# Substitutions in a minibinder against an antibiotic biosynthesis monooxygenase

The target was an antibiotic biosynthesis monooxygenase from Armatimonadota, possibly a single domain of that protein.

Target sequence: MTVLTAYGFLHADKVDLFLSASKKNKALAVTETGCERFDYYISAEDALKFVFVEEWTTREDLEAHFQTGHFAEFMKAMGECLTQPPEIRIFQATLSE

Starting minibinder sequence: MRSVAELFMELSAIASEMRRRARRRGGELYEYLPPEEELERLIEEALEAGRRESEVMLSWVEMLIEDAFEPVRRERERRERER

The predicted pose of the binder on its target:
Amino acid sequence: MTVLTAYGFLHADKVDLFLSASKKNKALAVTETGCERFDYYISAEDALKFVFVEEWTTREDLEAHFQTGHFAEFMKAMGECLTQPPEIRIFQATLSE
Amino acid sequence: MRSVAELFMELSAIASEMRRRARRRGGELYEYLPPEEELERLIEEALEAGRRESEVMLSWVEMLIEDAFEPVRRERERRERER
Repeated sequence: MTVLTAYGFLHADKVDLFLSASKKNKALAVTETGCERFDYYISAEDALKFVFVEEWTTREDLEAHFQTGHFAEFMKAMGECLTQPPEIRIFQATLSE
Repeated sequence: MRSVAELFMELSAIASEMRRRARRRGGELYEYLPPEEELERLIEEALEAGRRESEVMLSWVEMLIEDAFEPVRRERERRERER
């Protein structure tokens, strides 16, 4: 499975825009083939720090997500919300036994 | 002049097609990578667009390049040196 994490920091006056854009993107992302998890969280220690955690069945499924209009709209909104470049990492993983 | 979003989508489509072809036809990922000169131009255009337009999009472009392309480009280069 393919796992993506994205960490970032928000402008204080853009939290509502971040949450609204994130909710809209997630609503469509969870309908995509191969989307097994699509969640985002605010840090308990810093109300302006977030993480996205995504799980996709295949790398190609994640790449198909990148090609959607709702992903493009989400990234445009994030350009207004983030104080610095996000940290984005992709992993290939299997659940351990 | 293409936007960073358009260039990101094109890079993503190339990565997706490379993997799809390798799965369907067999062989290694690097065999389905575009010619290095064409890929390098597209990558440079996307990075420049990101620097011009959006730090957020630049980060996504950089991640895609490092994750989807650089390992495959290095493998192609290694195989060419072994010839």

All structures and outcomes here were computed, so they reflect predicted interface quality rather than measured affinity.

## Candidate 1: D67E

Let's talk about D67E. Asp67, on the binder's third helix, formed a salt bridge with target Arg59 and lay against target Ile90. The substitution was predicted to hurt binding relative to the starting design, which remained the parent.

The candidate could not be placed on the target with confidence. Glutamate keeps the charge but adds a methylene group, so the spacing may have suited the shorter acid.

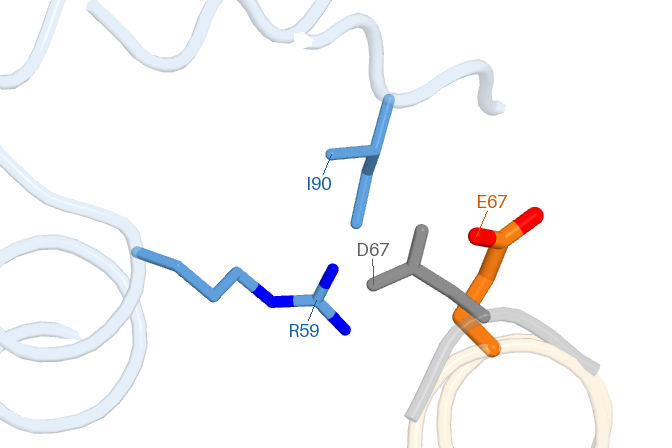
D67E beside target Arg59 and Ile90, with the old side chain gray, the new one orange and target residues blue. Throughout, dashed lines are the polar contacts of just the one model drawn; the text counts only contacts that most of the models share.

## Candidate 2: F8I

Phe8, on the binder's first helix, rested against the aromatic rings of target Phe66 and Phe71. With F8I, the predicted result was a loss of binding, and the parent was kept.

No reliable binding arrangement emerged. Isoleucine is hydrophobic, but it is shorter and branches close to the backbone, so it probably could not cover those rings as a flat phenyl group did.

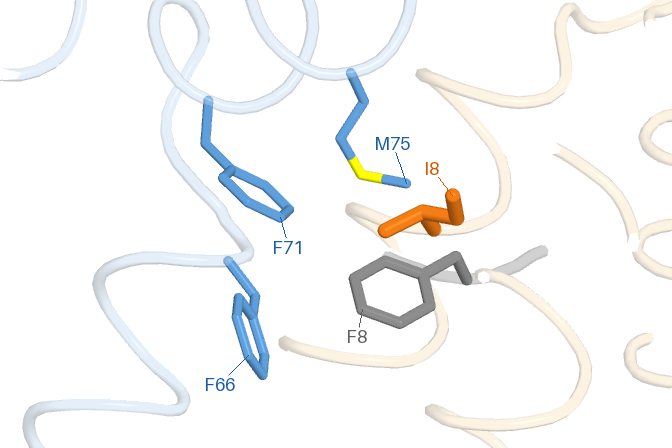
F8I with target Phe66, Phe71 and Met75.

## Candidate 3: F8L

Here leucine replaced the same binder phenylalanine, the neighbor of target Phe66 and Phe71. In our computational screen, F8L was predicted to weaken binding, so it was set aside.

The binder's placement was again uncertain. Leucine branches farther out and generally suits helices better than isoleucine, which suggested that the shared problem was the missing ring.

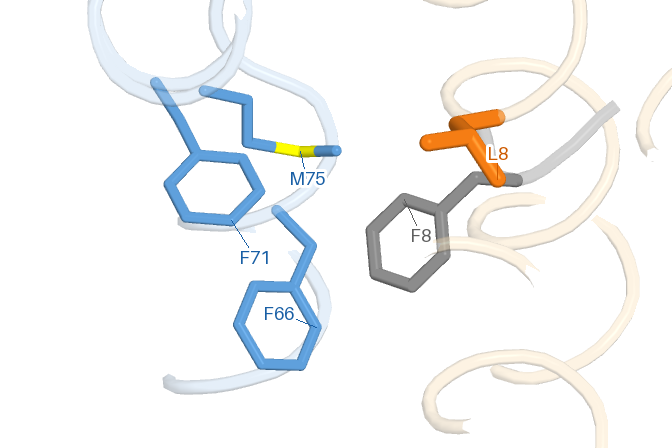
F8L with target Phe66, Phe71 and Met75.

## Candidate 4: R19D

Arg19, on the binder's first helix, had mixed surroundings. It lay along target Arg59 and Glu60 and formed a salt bridge with target Glu63, but its positive charge was also close to that of Arg59. For binding to the target, R19D was predicted to be detrimental, and the parent stood.

The model found no dependable pose. Aspartate removed the pairing of positive charges, but it probably offered too little side chain to pack, while bringing a negative charge near the target's glutamates.

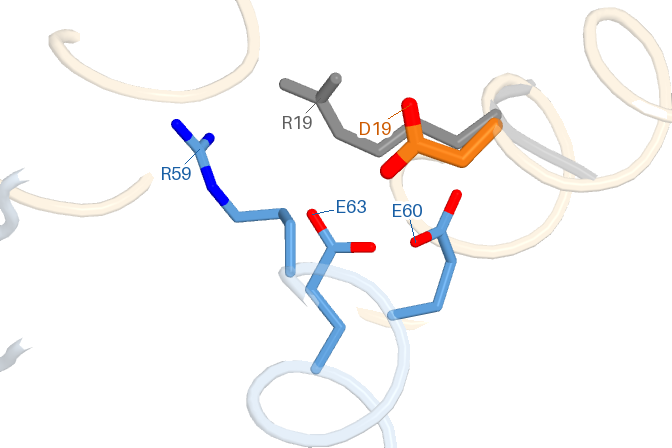
R19D, overlaid on the parent's pose, with target Arg59, Glu60 and Glu63.

## Candidate 5: F8Q

Next came F8Q, which put a flexible amide in place of the binder ring that met target Phe66 and Phe71. It was predicted to hurt binding and was not carried forward.

Where this candidate would sit was unclear. Glutamine's polar tip needs hydrogen-bond partners, which a patch of phenylalanines would be unlikely to supply.

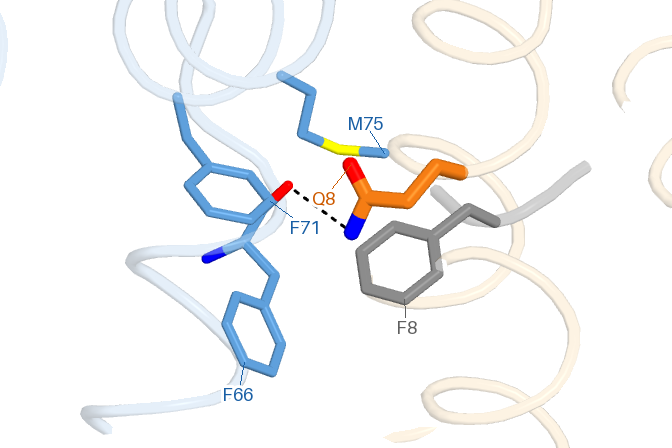
F8Q with target Phe66, Phe71 and Met75.

## Candidate 6: V72A

Val72, on the binder's third helix, had no consistent contact with the target. When the binder took on V72A, the result was an improvement in predicted binding, and this candidate became the parent.

Binder Ala72 made no lasting contact either, so its contacts did not explain the gain. Alanine favors helices more than valine does, and a steadier helix was one possible cause.

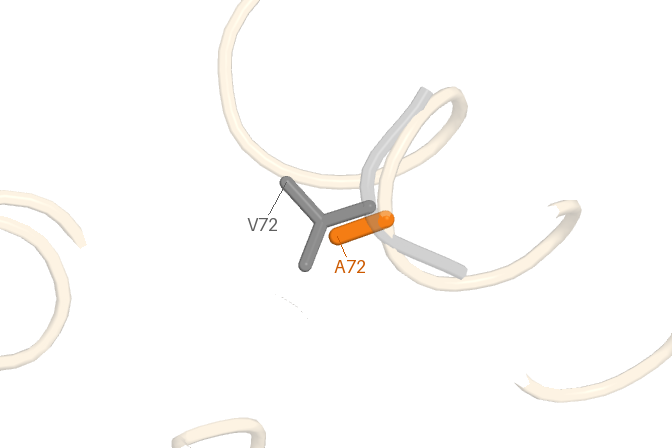
V72A, with no target residue near enough to be drawn.

## Candidate 7: F8Y

In the new parent, binder Phe8 touched target Met75 as well as Phe66 and Phe71. F8Y added a hydroxyl group to its ring. Our screen predicted much weaker binding, and phenylalanine stayed.

The complex could not be modelled convincingly, so an aromatic ring alone seemed insufficient. The hydroxyl may have crowded the patch or been buried without a hydrogen-bond partner.

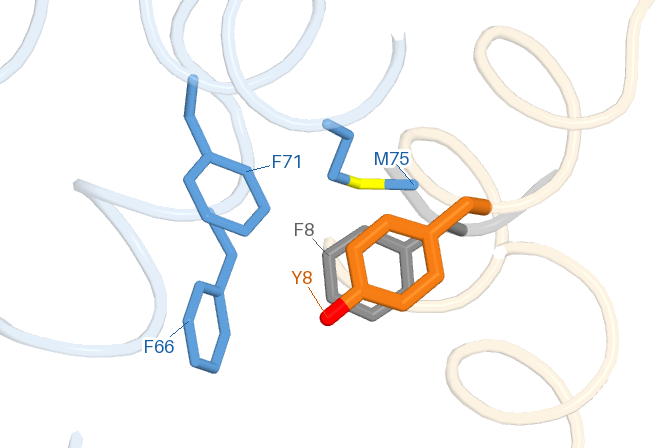
F8Y with target Phe66, Phe71 and Met75.

## Candidate 8: W60L

Trp60, on the binder's third helix, spread across target Phe66, Phe71, Met75 and Ile88. For predicted binding, W60L was detrimental, and the parent was unchanged.

Leu60 still reached Met75 and Ile88 but lost both target phenylalanines. The broad indole ring had apparently bridged a hydrophobic surface too wide for leucine.

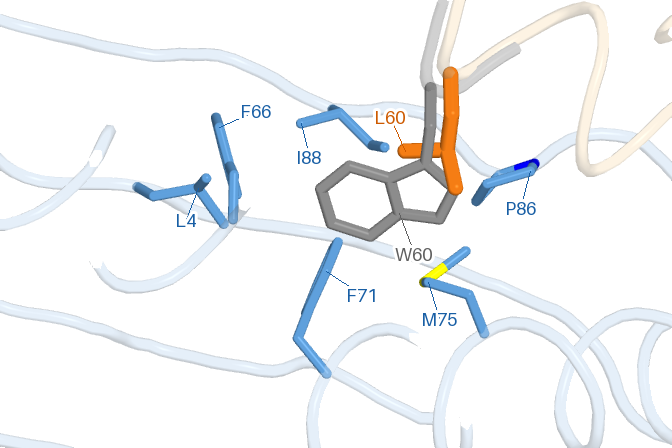
W60L with target Leu4, Phe66, Phe71, Met75, Pro86 and Ile88.

## Candidate 9: R19S

Consider R19S, which put a small, uncharged residue where binder Arg19 lay against target Arg59 and Glu60 and paired with Glu63. It was predicted to hurt binding and was dropped.

Ser19 held no regular contact with the target, and the binder adopted a different pose. Removing the nearby like charge was evidently not enough when the packing and salt bridge went with it.

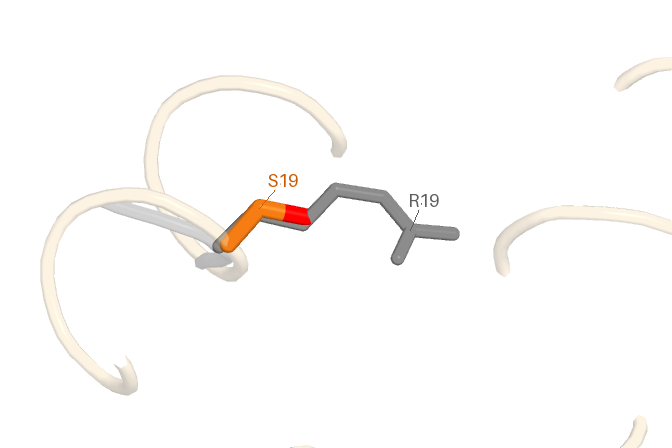
R19S, with the parent overlaid on the new pose and no target residue close enough to show.

## Candidate 10: F8H

F8H offered a smaller, nitrogen-containing ring where binder Phe8 met target Phe66, Phe71 and Met75. The predicted result was a large loss of binding, so the parent was retained.

No trustworthy pose was obtained. Histidine is flat but polar, and together with the other substitutions here it suggested that the patch favored both the shape and the nonpolar character of phenylalanine.

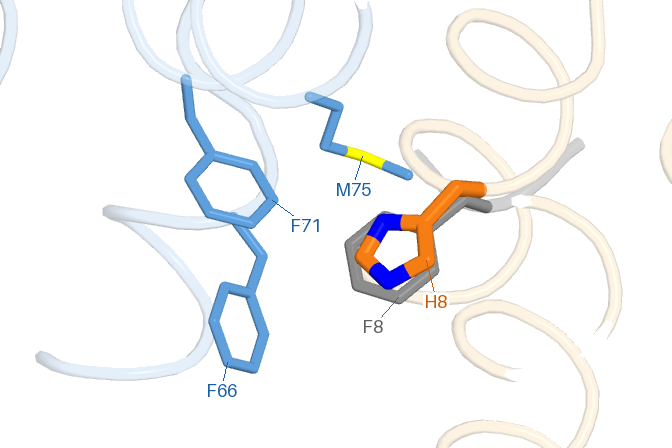
F8H with target Phe66, Phe71 and Met75.

## Candidate 11: R19L

R19L placed a hydrophobic side chain where binder Arg19 touched target Arg59 and Glu60 and formed its salt bridge with Glu63. In our computational screen, it was predicted to strengthen binding greatly. The candidate, now carrying V72A and R19L, became the parent.

Leu19 kept the packing against Arg59 and Glu60, while both the salt bridge and the like-charge pairing disappeared. Nearby, binder Ser12 gained hydrogen bonds to target Gln67 and to the side chain and backbone of Glu63. Binder Ser16 lost its backbone hydrogen bond to Glu63, and binder Phe8 lost touch with target Met75.

Charged side chains have nonpolar stems. Leucine probably covered those stems without repelling Arg59, whereas aspartate and serine were too short and polar to do so.

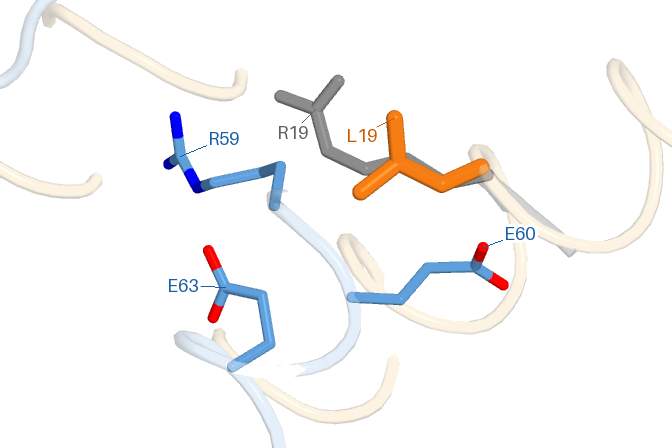
R19L with target Arg59, Glu60 and Glu63.

## Candidate 12: D67Y

Binder Asp67 still paired with target Arg59 and touched Ile90 when it was exchanged for tyrosine. For binding to the target, D67Y was predicted to be detrimental, and it was not adopted.

Tyr67 lay against target Arg59, Leu62, Phe66 and Ile90, but the salt bridge was gone. Elsewhere, binder Phe8 regained target Met75, binder Ser16 hydrogen-bonded to target Gln67, and binder Glu55 met target Pro85. Binder Val56 and Ser59 both lost target Pro86.

The added packing apparently did not repay these losses. Since glutamate had also fared worse, both charge and short length seemed to matter here.

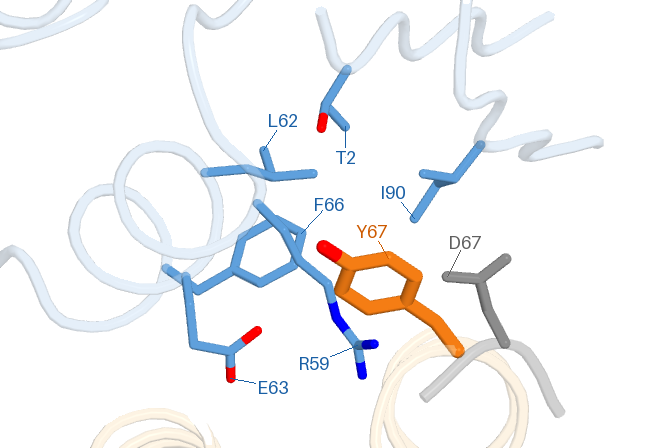
D67Y with target Thr2, Arg59, Leu62, Glu63, Phe66 and Ile90.

## Candidate 13: V56L

Let's turn to V56L. Val56, on the binder's third helix, nestled among target Met78, Gly79, Leu82 and Pro86, where a helix gives way to a loop. The substitution was predicted to hurt binding severely, and valine was kept.

The binder shifted to another pose, with Leu56 touching only Gly79. The hollow probably fitted compact valine closely, leaving no room for leucine's longer reach.

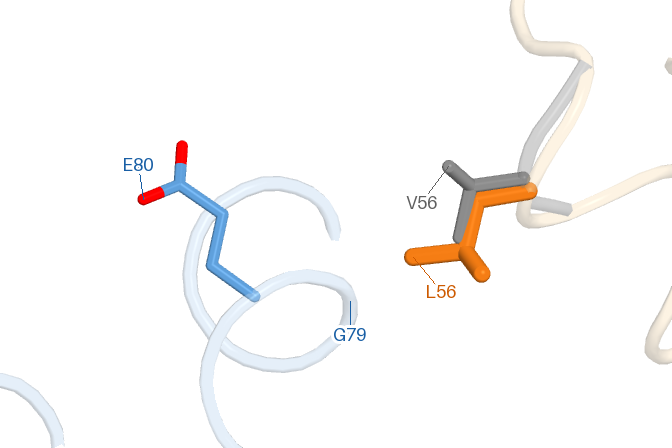
V56L, with the parent overlaid on the new pose, beside target Gly79 and Glu80.

## Candidate 14: M9A

Met9, on the binder's first helix, leaned against target Gln67. Once the binder took on M9A, the predicted result was an improvement in binding. This candidate became the parent, with V72A and R19L retained.

Ala9 still touched Gln67, so the contacts offered no clear explanation. Alanine may have provided the useful packing without the cost of holding a long, flexible side chain in place.

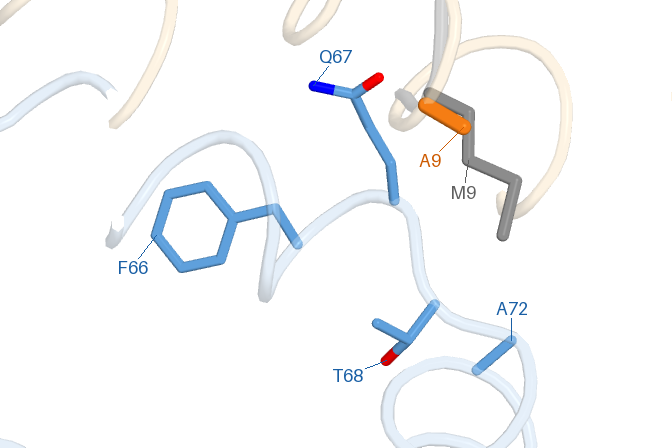
M9A with target Phe66, Gln67, Thr68 and Ala72.

## Candidate 15: A68F

Ala68, on the binder's third helix, only grazed target Arg59. In our screen, A68F was predicted to weaken binding sharply, and the parent stayed as it was.

The candidate had no well-defined position on the target. A bulky ring may have crowded Arg59 and its salt bridge with binder Asp67, though no reliable structure was available to support this.

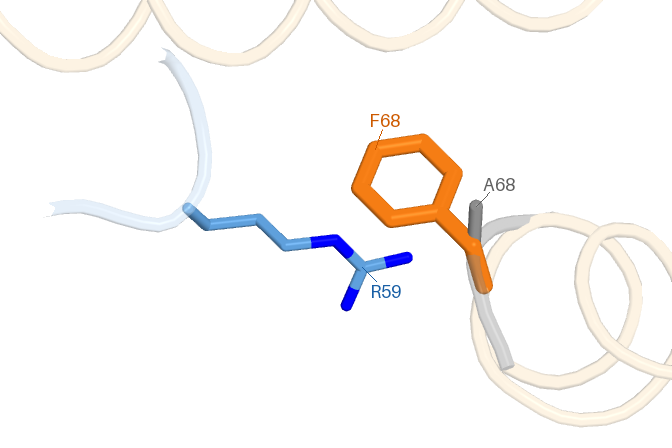
A68F, overlaid on the parent's pose, with target Arg59.

## Candidate 16: S59H

Ser59, on the binder's third helix, sat against Pro86 in a target loop. For binding, S59H was predicted to be detrimental, and serine was retained.

His59 touched target Pro85, Pro86 and Ile88 and hydrogen-bonded to the Pro86 backbone, but binder Val56 lost its contact with Pro86. The larger residue may have gained its contacts at the expense of Val56's close fit.

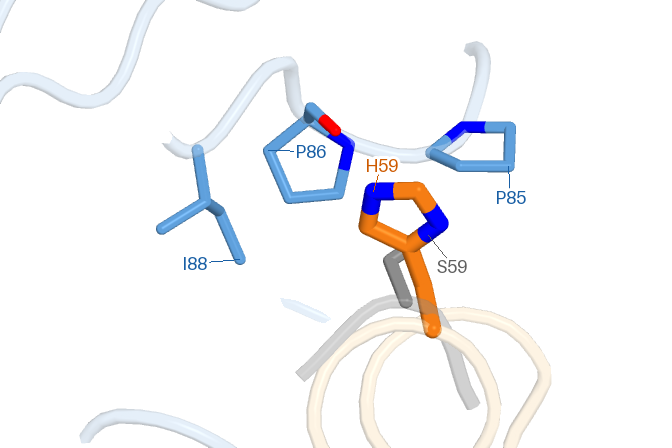
S59H with target Pro85, Pro86 and Ile88.

## The final design

The best design was candidate 14, carrying M9A, R19L and V72A. Its interface was modelled with confidence, and its predicted binding was far better than that of the starting design.

Final sequence: MRSVAELFAELSAIASEMLRRARRRGGELYEYLPPEEELERLIEEALEAGRRESEVMLSWVEMLIEDAFEPARRERERRERER

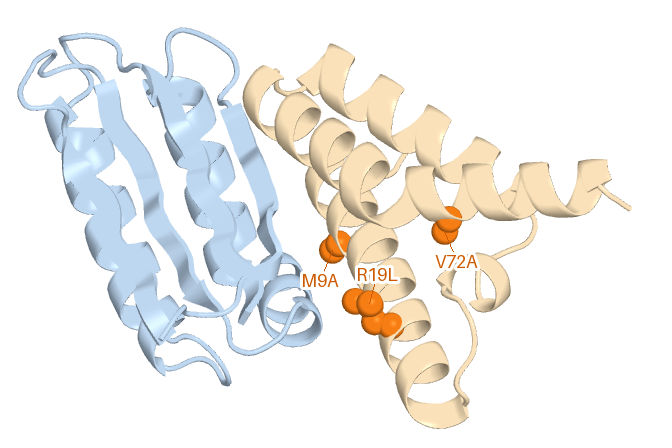
The final complex, with the target pale blue, the binder pale orange and the side chains that differ from the start as orange spheres.

## What the predictions favored for this target

The predictions favored a hydrophobic center built on binder Phe8 and Trp60. Both met target Phe66 and Phe71, with Trp60 extending to Leu4, Met75 and Ile88. Position 8 preferred phenylalanine to every aliphatic or polar replacement tried, and position 60 preferred the broad indole to leucine. Binder Met57 added packing against target Met75, and binder Met63 against Phe66, Ile88 and Ile90, although neither methionine was varied.

Around that center, compact side chains were favored: binder Val56 and Ser59 by target Pro86, Ala9 by target Gln67, and Ala68 near target Arg59. Away from the interface, alanine was also preferred at binder position 72.

At the charged edge, the predictions favored leucine at binder position 19, against target Arg59 and Glu60, and a short acid at position 67 to pair with Arg59. Binder Ser12 hydrogen-bonded to target Glu63 and Gln67, while target Glu60 took a backbone hydrogen bond from binder Arg20 and a salt bridge from binder Arg23. These polar positions were not tested by substitution.

The changes to avoid, by these predictions, were polar groups at binder position 8, smaller side chains at 8 or 60, short polar residues at 19, and extra bulk at 56, 59, 67 or 68, even where that bulk made new contacts.